User: The site on the DRBM domain-containing protein from Rhizoctonia solani has a phenylalanine on a strand, right beside a glutamate: grease next to charge. How does a 90-residue helical minibinder handle that?
Target sequence: MASFYTRAYTPNRSSQYRDQLNIWCDRIGIAHIQFDSTLTGHYDDQGRQLHQASPIFPSVVSYAARGRSQEEAYRASCSLIPWDRLRMRPESIAYEFQTCSDGSILATPFLMSYGQYAPLTNIVGWGTSRRSAEERAAEMLLCSGHYCFTN
Starting binder sequence: MLELIKRIYRIQENLVKTTNWDDEDDVKLAVKQDKILVRFFVEAVEYLIENLDPSEEELEAVEELIENVKEVVKEVKRRVKEFLKKKKKQ

Here is the predicted structure of the unmutated complex.
Amino acid sequence: MASFYTRAYTPNRSSQYRDQLNIWCDRIGIAHIQFDSTLTGHYDDQGRQLHQASPIFPSVVSYAARGRSQEEAYRASCSLIPWDRLRMRPESIAYEFQTCSDGSILATPFLMSYGQYAPLTNIVGWGTSRRSAEERAAEMLLCSGHYCFTN
Amino acid sequence: MLELIKRIYRIQENLVKTTNWDDEDDVKLAVKQDKILVRFFVEAVEYLIENLDPSEEELEAVEELIENVKEVVKEVKRRVKEFLKKKKKQ
């Protein structure tokens, strides 16, 4: 049974949260979550410039494809997916099929996770360095219990 | 989460409608996708129950969706049996 969080996770405050998140990713067989981190125009009370970090969640929607049949559309989409780079297997991806107006079939892959079918959680970390902003975002992910990845 | 659970069911139901049940490749794909969708459904339901403290109304909706998903699984099985009978006669 694949379950990432059955309860809210309470991170160990004495260790790095990104390390804890990476250990979790290794356990469930996905690539380590990377962060989109930027220096912002915002400052703290002491005049130090703030960084903003957001997790980059895996998404496969962009690998949708069309075919004359359901199987053809499916195979075309699978050929676009960079399985090794995403560390994913076909069993981890479901497809939504739609008949287009011209009679062709659109195959759209999706994950049961952020940005596709799960409720979106706006996880954003702030800090006076890239590292501290990412650490805060990782802590928020660990505490949220909102993301799921299937095996 | 309930909206995700409902959508998984709708995708599963639509899978039956879009499958060419006379084509072996489509039938094999439908069986694989049905299994994946059921797994996603079960995991989403478990997440809702264990983590989101659903209301009685939400639980009733989930119970109805479970029965609906079971009916689609039965329909997929029926369609596969029909396909296999046709294939053996050829």

Advisor: That pair is the target's Phe97 and Glu96. In the starting model, the binder's Leu15 and Leu29 pack on Phe97, Asn14 hydrogen-bonds to its backbone, and Arg7 forms a salt bridge with Glu96. Further along, the second helix lays Ile36, Leu37 and Phe40 over a greasier patch around Ala94, Phe110 and Met112. Every verdict on binding here comes from a predicted interface score, and the structures are modelled too; nothing is measured. Substitutions come in pairs, each pair made on the reference, meaning the best design so far.

User: Take Leu4→Asn in the first helix with Lys32→Arg in the second. One swaps grease for an amide; the other keeps its positive charge. How does the pair fare?

Advisor: It ranks better than the starting design, so both substitutions carry forward into the reference. Leu4 packed on the target's Met112 and Tyr117; Asn4 keeps Tyr117 and adds a hydrogen bond to the backbone of Gln116. Lys32 had no steady contact, whereas Arg32 forms a salt bridge with Glu71. The added polar and charged contacts may explain the gain, but the trial can't divide the credit.

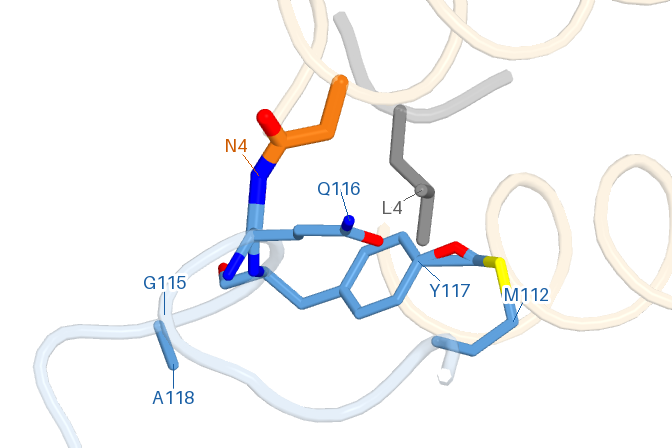
Leu4→Asn near the target's Met112, Gln116 and Tyr117, with the old side chain gray, the new one orange and the target's residues blue. These views use one predicted model apiece and draw its polar contacts as dashes; only those that persist from model to model count as bonds in the text.

User: Next, Met1→Phe in the leading loop and Asp26→Ser in the second helix. Does an aromatic start help, and does position 26 need its charge?

Advisor: This trial ranks about level with the reference, which stays as it is. Met1 packed on Tyr117, but Phe1 finds no steady contact. Asp26 hydrogen-bonded to the backbone of Glu71, and Ser26 only grazes that residue. The binder also shifts, and Asn4 loses Gln116. Those losses would suggest a drop, so the contacts don't explain the near tie.

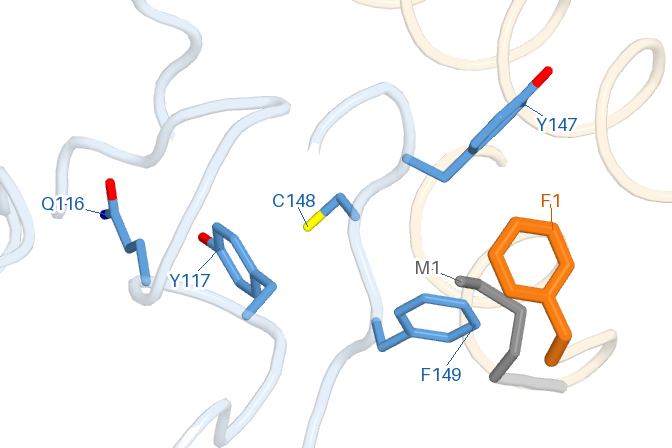
Met1→Phe, with the target's Gln116, Tyr117 and Phe149 among the residues drawn.

User: What about a bigger aromatic, Met1→Trp, together with Ile36→Met in the second helix?

Advisor: The pair ranks far worse, and the reference is unchanged. Trp1 gives up Tyr117, leaving only a hydrogen bond from its own backbone to the target's Asp36. Met36 still packs on Glu91 and Ala94, as Ile36 did, and reaches Ile93 as well. The binder moves and Asn4 again loses Gln116. Tryptophan's bulk may be hard to place at the loop, though the contacts alone don't account for so large a fall.

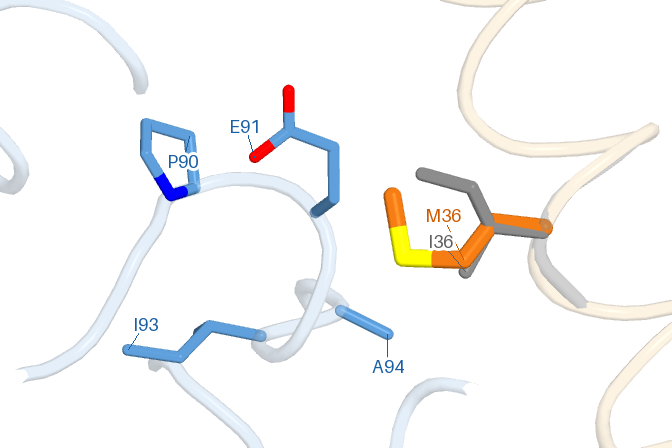
Ile36→Met beside the target's Glu91, Ile93 and Ala94, with the old binder laid onto the new pose.

User: Now two trims from aromatic to aliphatic in the second helix: Phe40→Val and Tyr47→Leu. Is the site tolerant of smaller side chains?

Advisor: By the score, this version is far inferior to the reference, which stands. Phe40 spanned the target's Ile93, Ala94, Phe110 and Met112; Val40 holds only Met112. Tyr47 packed on Thr6 and His146, while Leu47 has no steady contact. A likely reason is size: valine is too small to cover what phenylalanine covered. Leu47 may add to the cost.

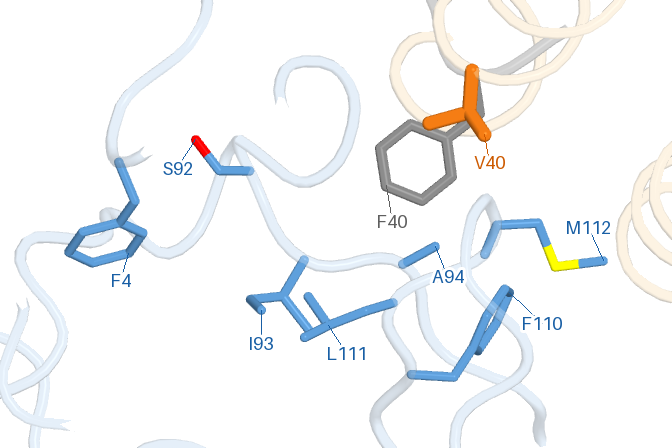
Phe40→Val among the target's Ile93, Ala94, Phe110 and Met112.

User: Try Met1→Phe again, this time with Asp26→Leu. Does grease suit position 26?

Advisor: It is a poorer predicted binder than the reference, so neither substitution is kept. Phe1 now packs on the target's Ser54 and Thr121, and Leu26 packs on Gln70 and Glu71, but Asp26's hydrogen bond to the backbone of Glu71 is gone. Phe1 also appeared in the trial that came out level, there beside Ser26. In that company leucine looks less suitable than serine, perhaps because a greasy side chain gains little beside polar Gln70 and charged Glu71.

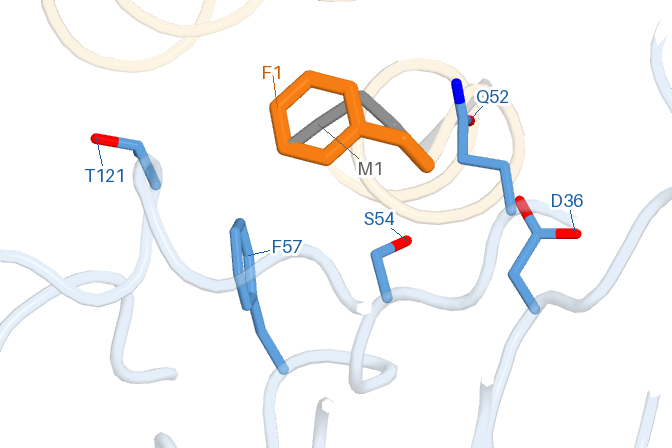
Met1→Phe near the target's Asp36, Ser54 and Thr121, with the old binder laid onto the new pose.

User: Arg7→Lys in the first helix keeps the positive charge. It comes with Glu46→Pro in the second helix. Is charge enough at position 7?

Advisor: This pair ranks lower than the reference, which remains in place. Arg7's salt bridge with the target's Glu96 disappears. Lys7 instead hydrogen-bonds to Ser59 and to the backbone of Phe57, and packs on Phe110. Position 46 touches nothing steadily before or after. Proline tends to disturb a helix, so Pro46 may do harm without any contact, and Lys7 can't be blamed alone.

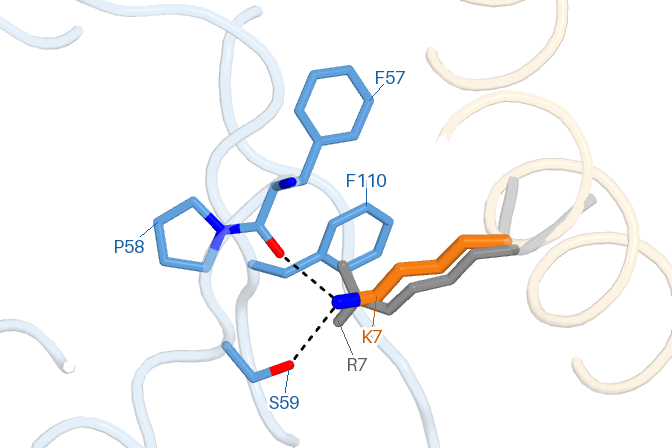
Arg7→Lys near the target's Phe57, Ser59 and Phe110, with the old binder laid onto the new pose.

User: Two changes on the second helix: Asp25→Arg, which reverses a charge, and Gln33→Phe, which trades an amide for an aromatic ring. What happens?

Advisor: The model rates it less likely to bind than the reference, and neither change is retained. Arg25 looks sensible, forming a salt bridge with the target's Glu71 where Asp25 merely packed, though it also lies close to the like-charged Arg75. Gln33 packed on Ala94 and Tyr95 and hydrogen-bonded to Tyr95's backbone. Phe33 packs on Tyr74, Tyr95 and Phe97 but cannot make that side-chain hydrogen bond, which may be part of the cost.

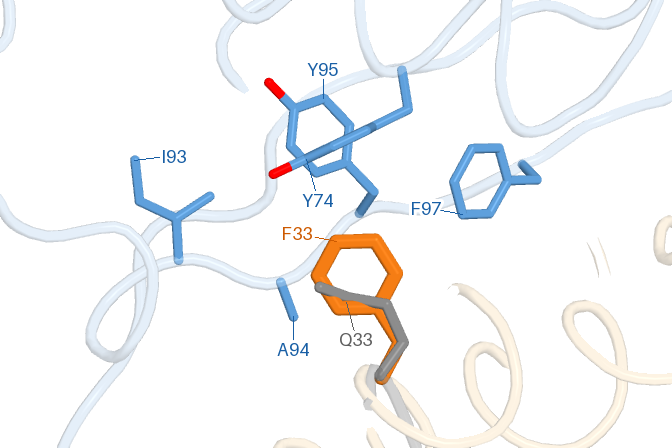
Gln33→Phe near the target's Tyr74, Ala94, Tyr95 and Phe97, with the old binder laid onto the new pose.

User: Suppose position 7 loses its charge altogether, Arg7→Ala, while Leu37→Ile reshapes a greasy side chain in the second helix?

Advisor: That variant is inferior by the score, and the reference holds. Ala7 has no steady contact, so the salt bridge with the target's Glu96 is lost. Leu37 packed on Ala94, which Ile37 hardly reaches. Thr18 picks up Phe97, but Asn14 drops its hydrogen bond to that residue's backbone. Losing the charge pair is a plausible reason, with the leucine change as a possible second.

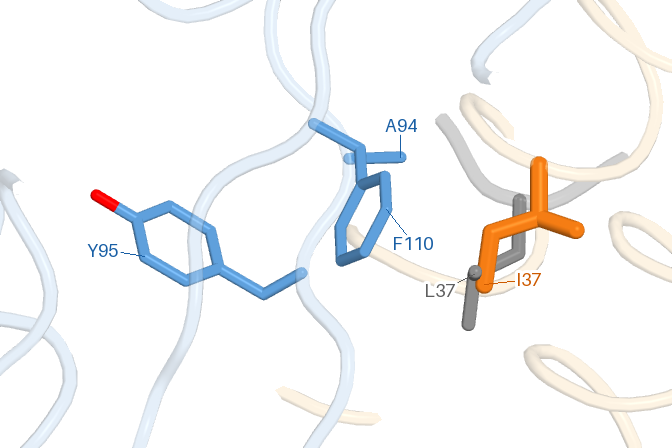
Leu37→Ile beside the target's Ala94, Tyr95 and Phe110.

User: Ile8→Asn and Asn14→Pro both fall in the first helix. Can it absorb a polar residue and a proline?

Advisor: The pair ranks far below the reference, which is kept. Ile8 packed on the target's Met112, and Asn14 hydrogen-bonded to the backbone of Phe97. With both replaced, the model can't settle on how the binder docks, so no new contacts can be read. Proline in the middle of a helix is a likely culprit, but Asn8 also puts polarity where grease met methionine.

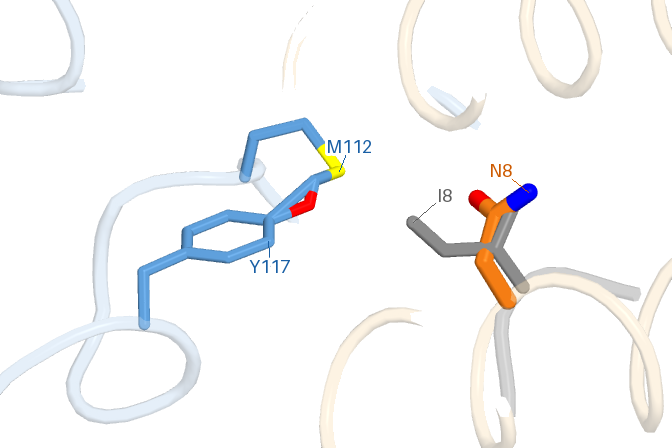
Ile8→Asn near the target's Met112 and Tyr117, with the variant laid onto the earlier design's pose.

User: Asn4→Leu restores the original residue in the first helix, and Ile36→Arg puts a charge in the second. Is either welcome?

Advisor: Together they rank worse, so Asn4 and Ile36 stay. Leu4 packs on the target's Tyr114 and Tyr117 but loses the hydrogen bond to Gln116's backbone. Arg36 hydrogen-bonds to the backbone of Pro90 and still packs on Glu91, yet gives up Ala94. Gln33 also loses its packing on Ala94 and Tyr95. A charged side chain probably replaces Ile36's greasy contact poorly, though the return of Leu4 may matter too.

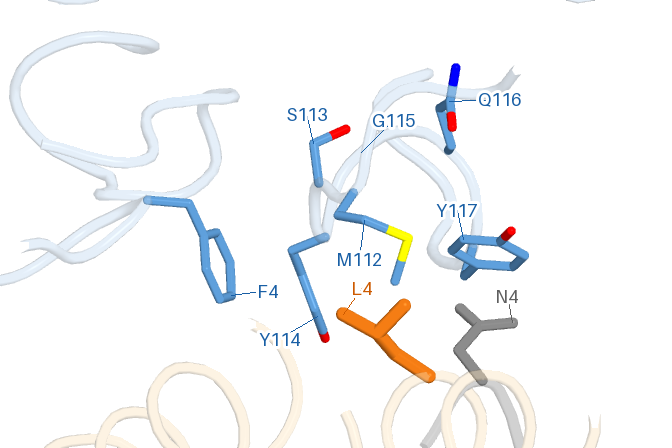
Asn4→Leu among the target's Tyr114, Gln116 and Tyr117.

User: Ile11→Tyr enlarges a first-helix side chain, and Asn51→Leu adds grease near the end of the second helix. What does the model make of them?

Advisor: It finds this variant far less likely to bind than the reference, which doesn't change. Ile11 packed on the target's Glu96 and Phe110; Asn51 had no steady contact. The altered binder gets no dependable placement, so its new contacts stay unknown. Tyrosine may simply be too large for the space isoleucine filled, but Leu51 can't be ruled out.

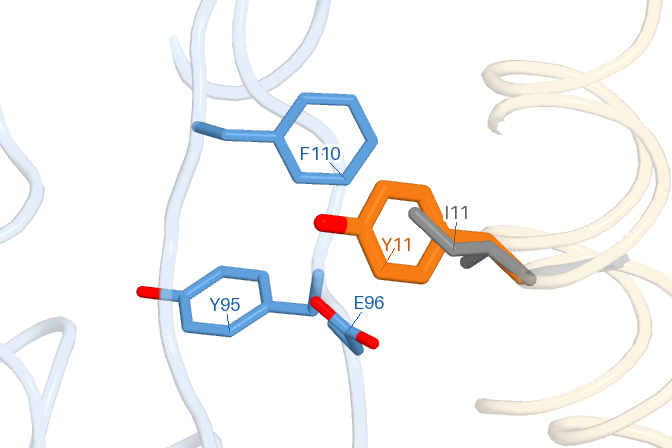
Ile11→Tyr near the target's Tyr95, Glu96 and Phe110, with the variant laid onto the earlier design's pose.

User: Two lysines now, one in each helix: Leu15→Lys and Phe40→Lys. Could long charged side chains still cover the site?

Advisor: This is a far poorer predicted binder, and the reference carries on. Leu15 packed on the target's Phe97, and Phe40 on Ile93, Ala94, Phe110 and Met112. Once both are lysine, the model offers no trustworthy docking. The probable reason is that charged side chains make poor substitutes for grease against these largely nonpolar residues.

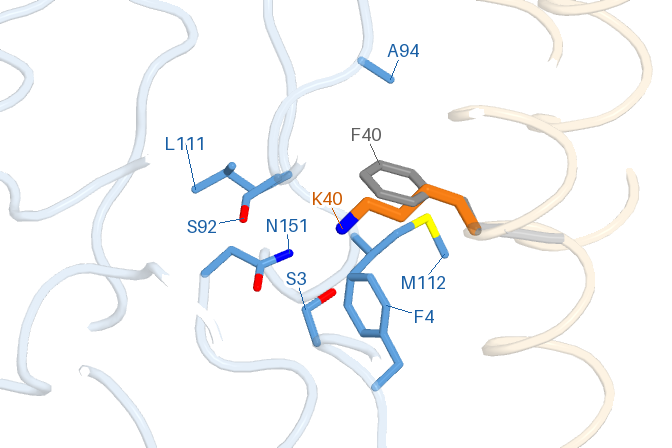
Phe40→Lys near the target's Ala94, Leu111 and Met112, with the variant laid onto the earlier design's pose.

User: In the second helix, Gln33→Glu is nearly the same shape but charged, and Glu43→Tyr goes from acid to aromatic. Do they help?

Advisor: They rank far lower, leaving the reference as it was. Glu33 keeps the hydrogen bond to the backbone of the target's Tyr95 but no longer packs on Ala94. Glu43 only brushed Ser3 and Phe4, whereas Tyr43 packs on Pro119, and the binder docks differently. One possible reason is the new negative charge at 33, on a surface that already carries Glu91 and Glu96. Tyr43 remains a suspect as well.

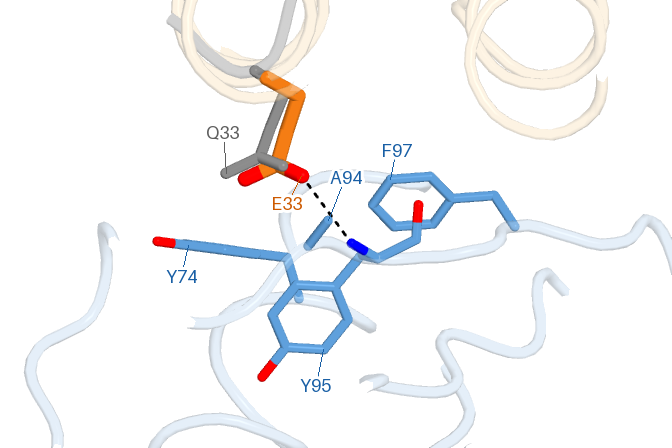
Gln33→Glu near the target's Ala94, Tyr95 and Phe97, with the old binder laid onto the new pose.

User: How about Ile36→Ala, cutting that side chain short, with Glu50→Lys further along the second helix?

Advisor: By the score it is much inferior, so both are dropped. Ile36 packed on the target's Glu91 and Ala94, and Ala36 touches nothing steadily. Glu50 had only a faint contact with the target's own Arg7, and Lys50 has none. Alanine is probably too short to fill isoleucine's place, although the charge reversal at 50 came along with it.

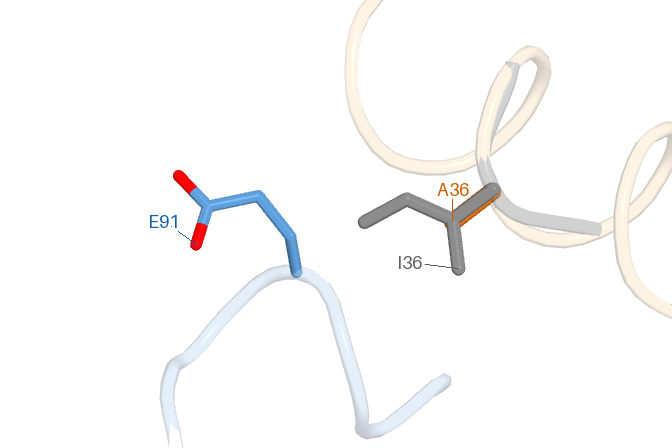
Ile36→Ala beside the target's Glu91, with the old binder laid onto the new pose.

User: Thr18→Asn in the first helix and Phe40→Ile in the second: could a larger aliphatic than valine serve at 40?

Advisor: The variant ranks worse than the reference, which is retained. Ile40 packs only on the target's Met112, losing Ile93, Ala94 and Phe110. Asn18 barely meets Gln70, where Thr18 had a hydrogen bond. As with valine, isoleucine seems too small to replace the phenylalanine, though the change at 18 may share the cost.

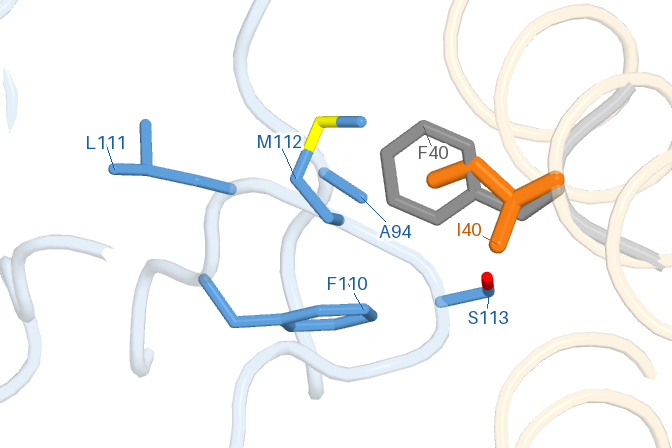
Phe40→Ile among the target's Ala94, Phe110 and Met112, with the old binder laid onto the new pose.

User: Glu43→Met and Tyr47→Ser, both in the second helix: one gains grease, the other sheds a ring. Where do they land?

Advisor: They rank far higher than the reference, and both are carried forward. Met43 packs on the target's Pro119 and Thr121, where Glu43 made only slight contact with Ser3 and Phe4. Ser47 gives up Tyr47's packing on Thr6 and His146 for a hydrogen bond to the backbone of Thr121. The binder shifts, and Asn4 now hydrogen-bonds to the backbones of Pro55 and Phe57. Exchanging an acid for grease beside Pro119 plausibly helps, but the two substitutions were not separated.

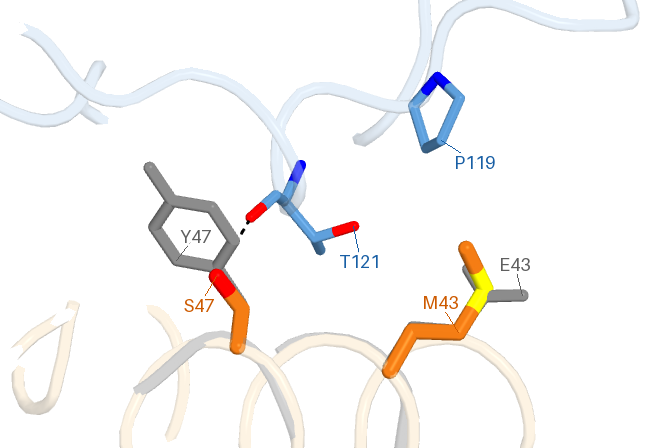
Glu43→Met and Tyr47→Ser beside the target's Pro119 and Thr121, with the old binder laid onto the new pose.

User: Which design stands at the end?

Advisor: The one carrying Leu4→Asn, Lys32→Arg, Glu43→Met and Tyr47→Ser. It ranks far better than the starting design, and its modelled interface is confident.
Final binder sequence: MLENIKRIYRIQENLVKTTNWDDEDDVKLAVRQDKILVRFFVMAVESLIENLDPSEEELEAVEELIENVKEVVKEVKRRVKEFLKKKKKQ

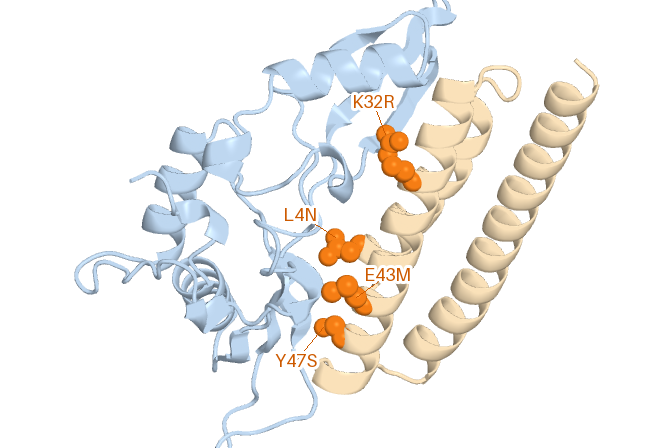
The whole final complex, with the target pale blue, the binder pale orange and the side chains that differ from the start shown as orange spheres.

User: So what does this target want from a binder?

Advisor: The predictions favor grease at the core. Keep Phe40 large and aromatic: valine, isoleucine and lysine all came in lower-ranked pairs. Keep Ile36 too, since methionine, arginine and alanine fared no better there, and keep Leu15 and Ile11 facing Phe97 and Phe110.

Around that core they favor selective polarity. Arg7 suits Glu96, and neither lysine nor alanine came with a gain. Neutral Gln33 reaches the backbones of Ile93 and Tyr95 in the final model. Asn4 looks useful, hydrogen-bonding to Pro55 and Phe57. Arg32 is less certain, because its salt bridge with Glu71 is not among the final contacts.

At the edge, Met43 against Pro119 and Thr121, with small Ser47 beside it, accompanies the largest gain. Tyr43 also met Pro119 but ranked far lower alongside Glu33, so touching that spot is not enough.

What to avoid is charge in the greasy core, undersized replacements for Phe40 or Ile36, and proline within the helices. Since the substitutions came in pairs, these are leanings, best checked one change at a time.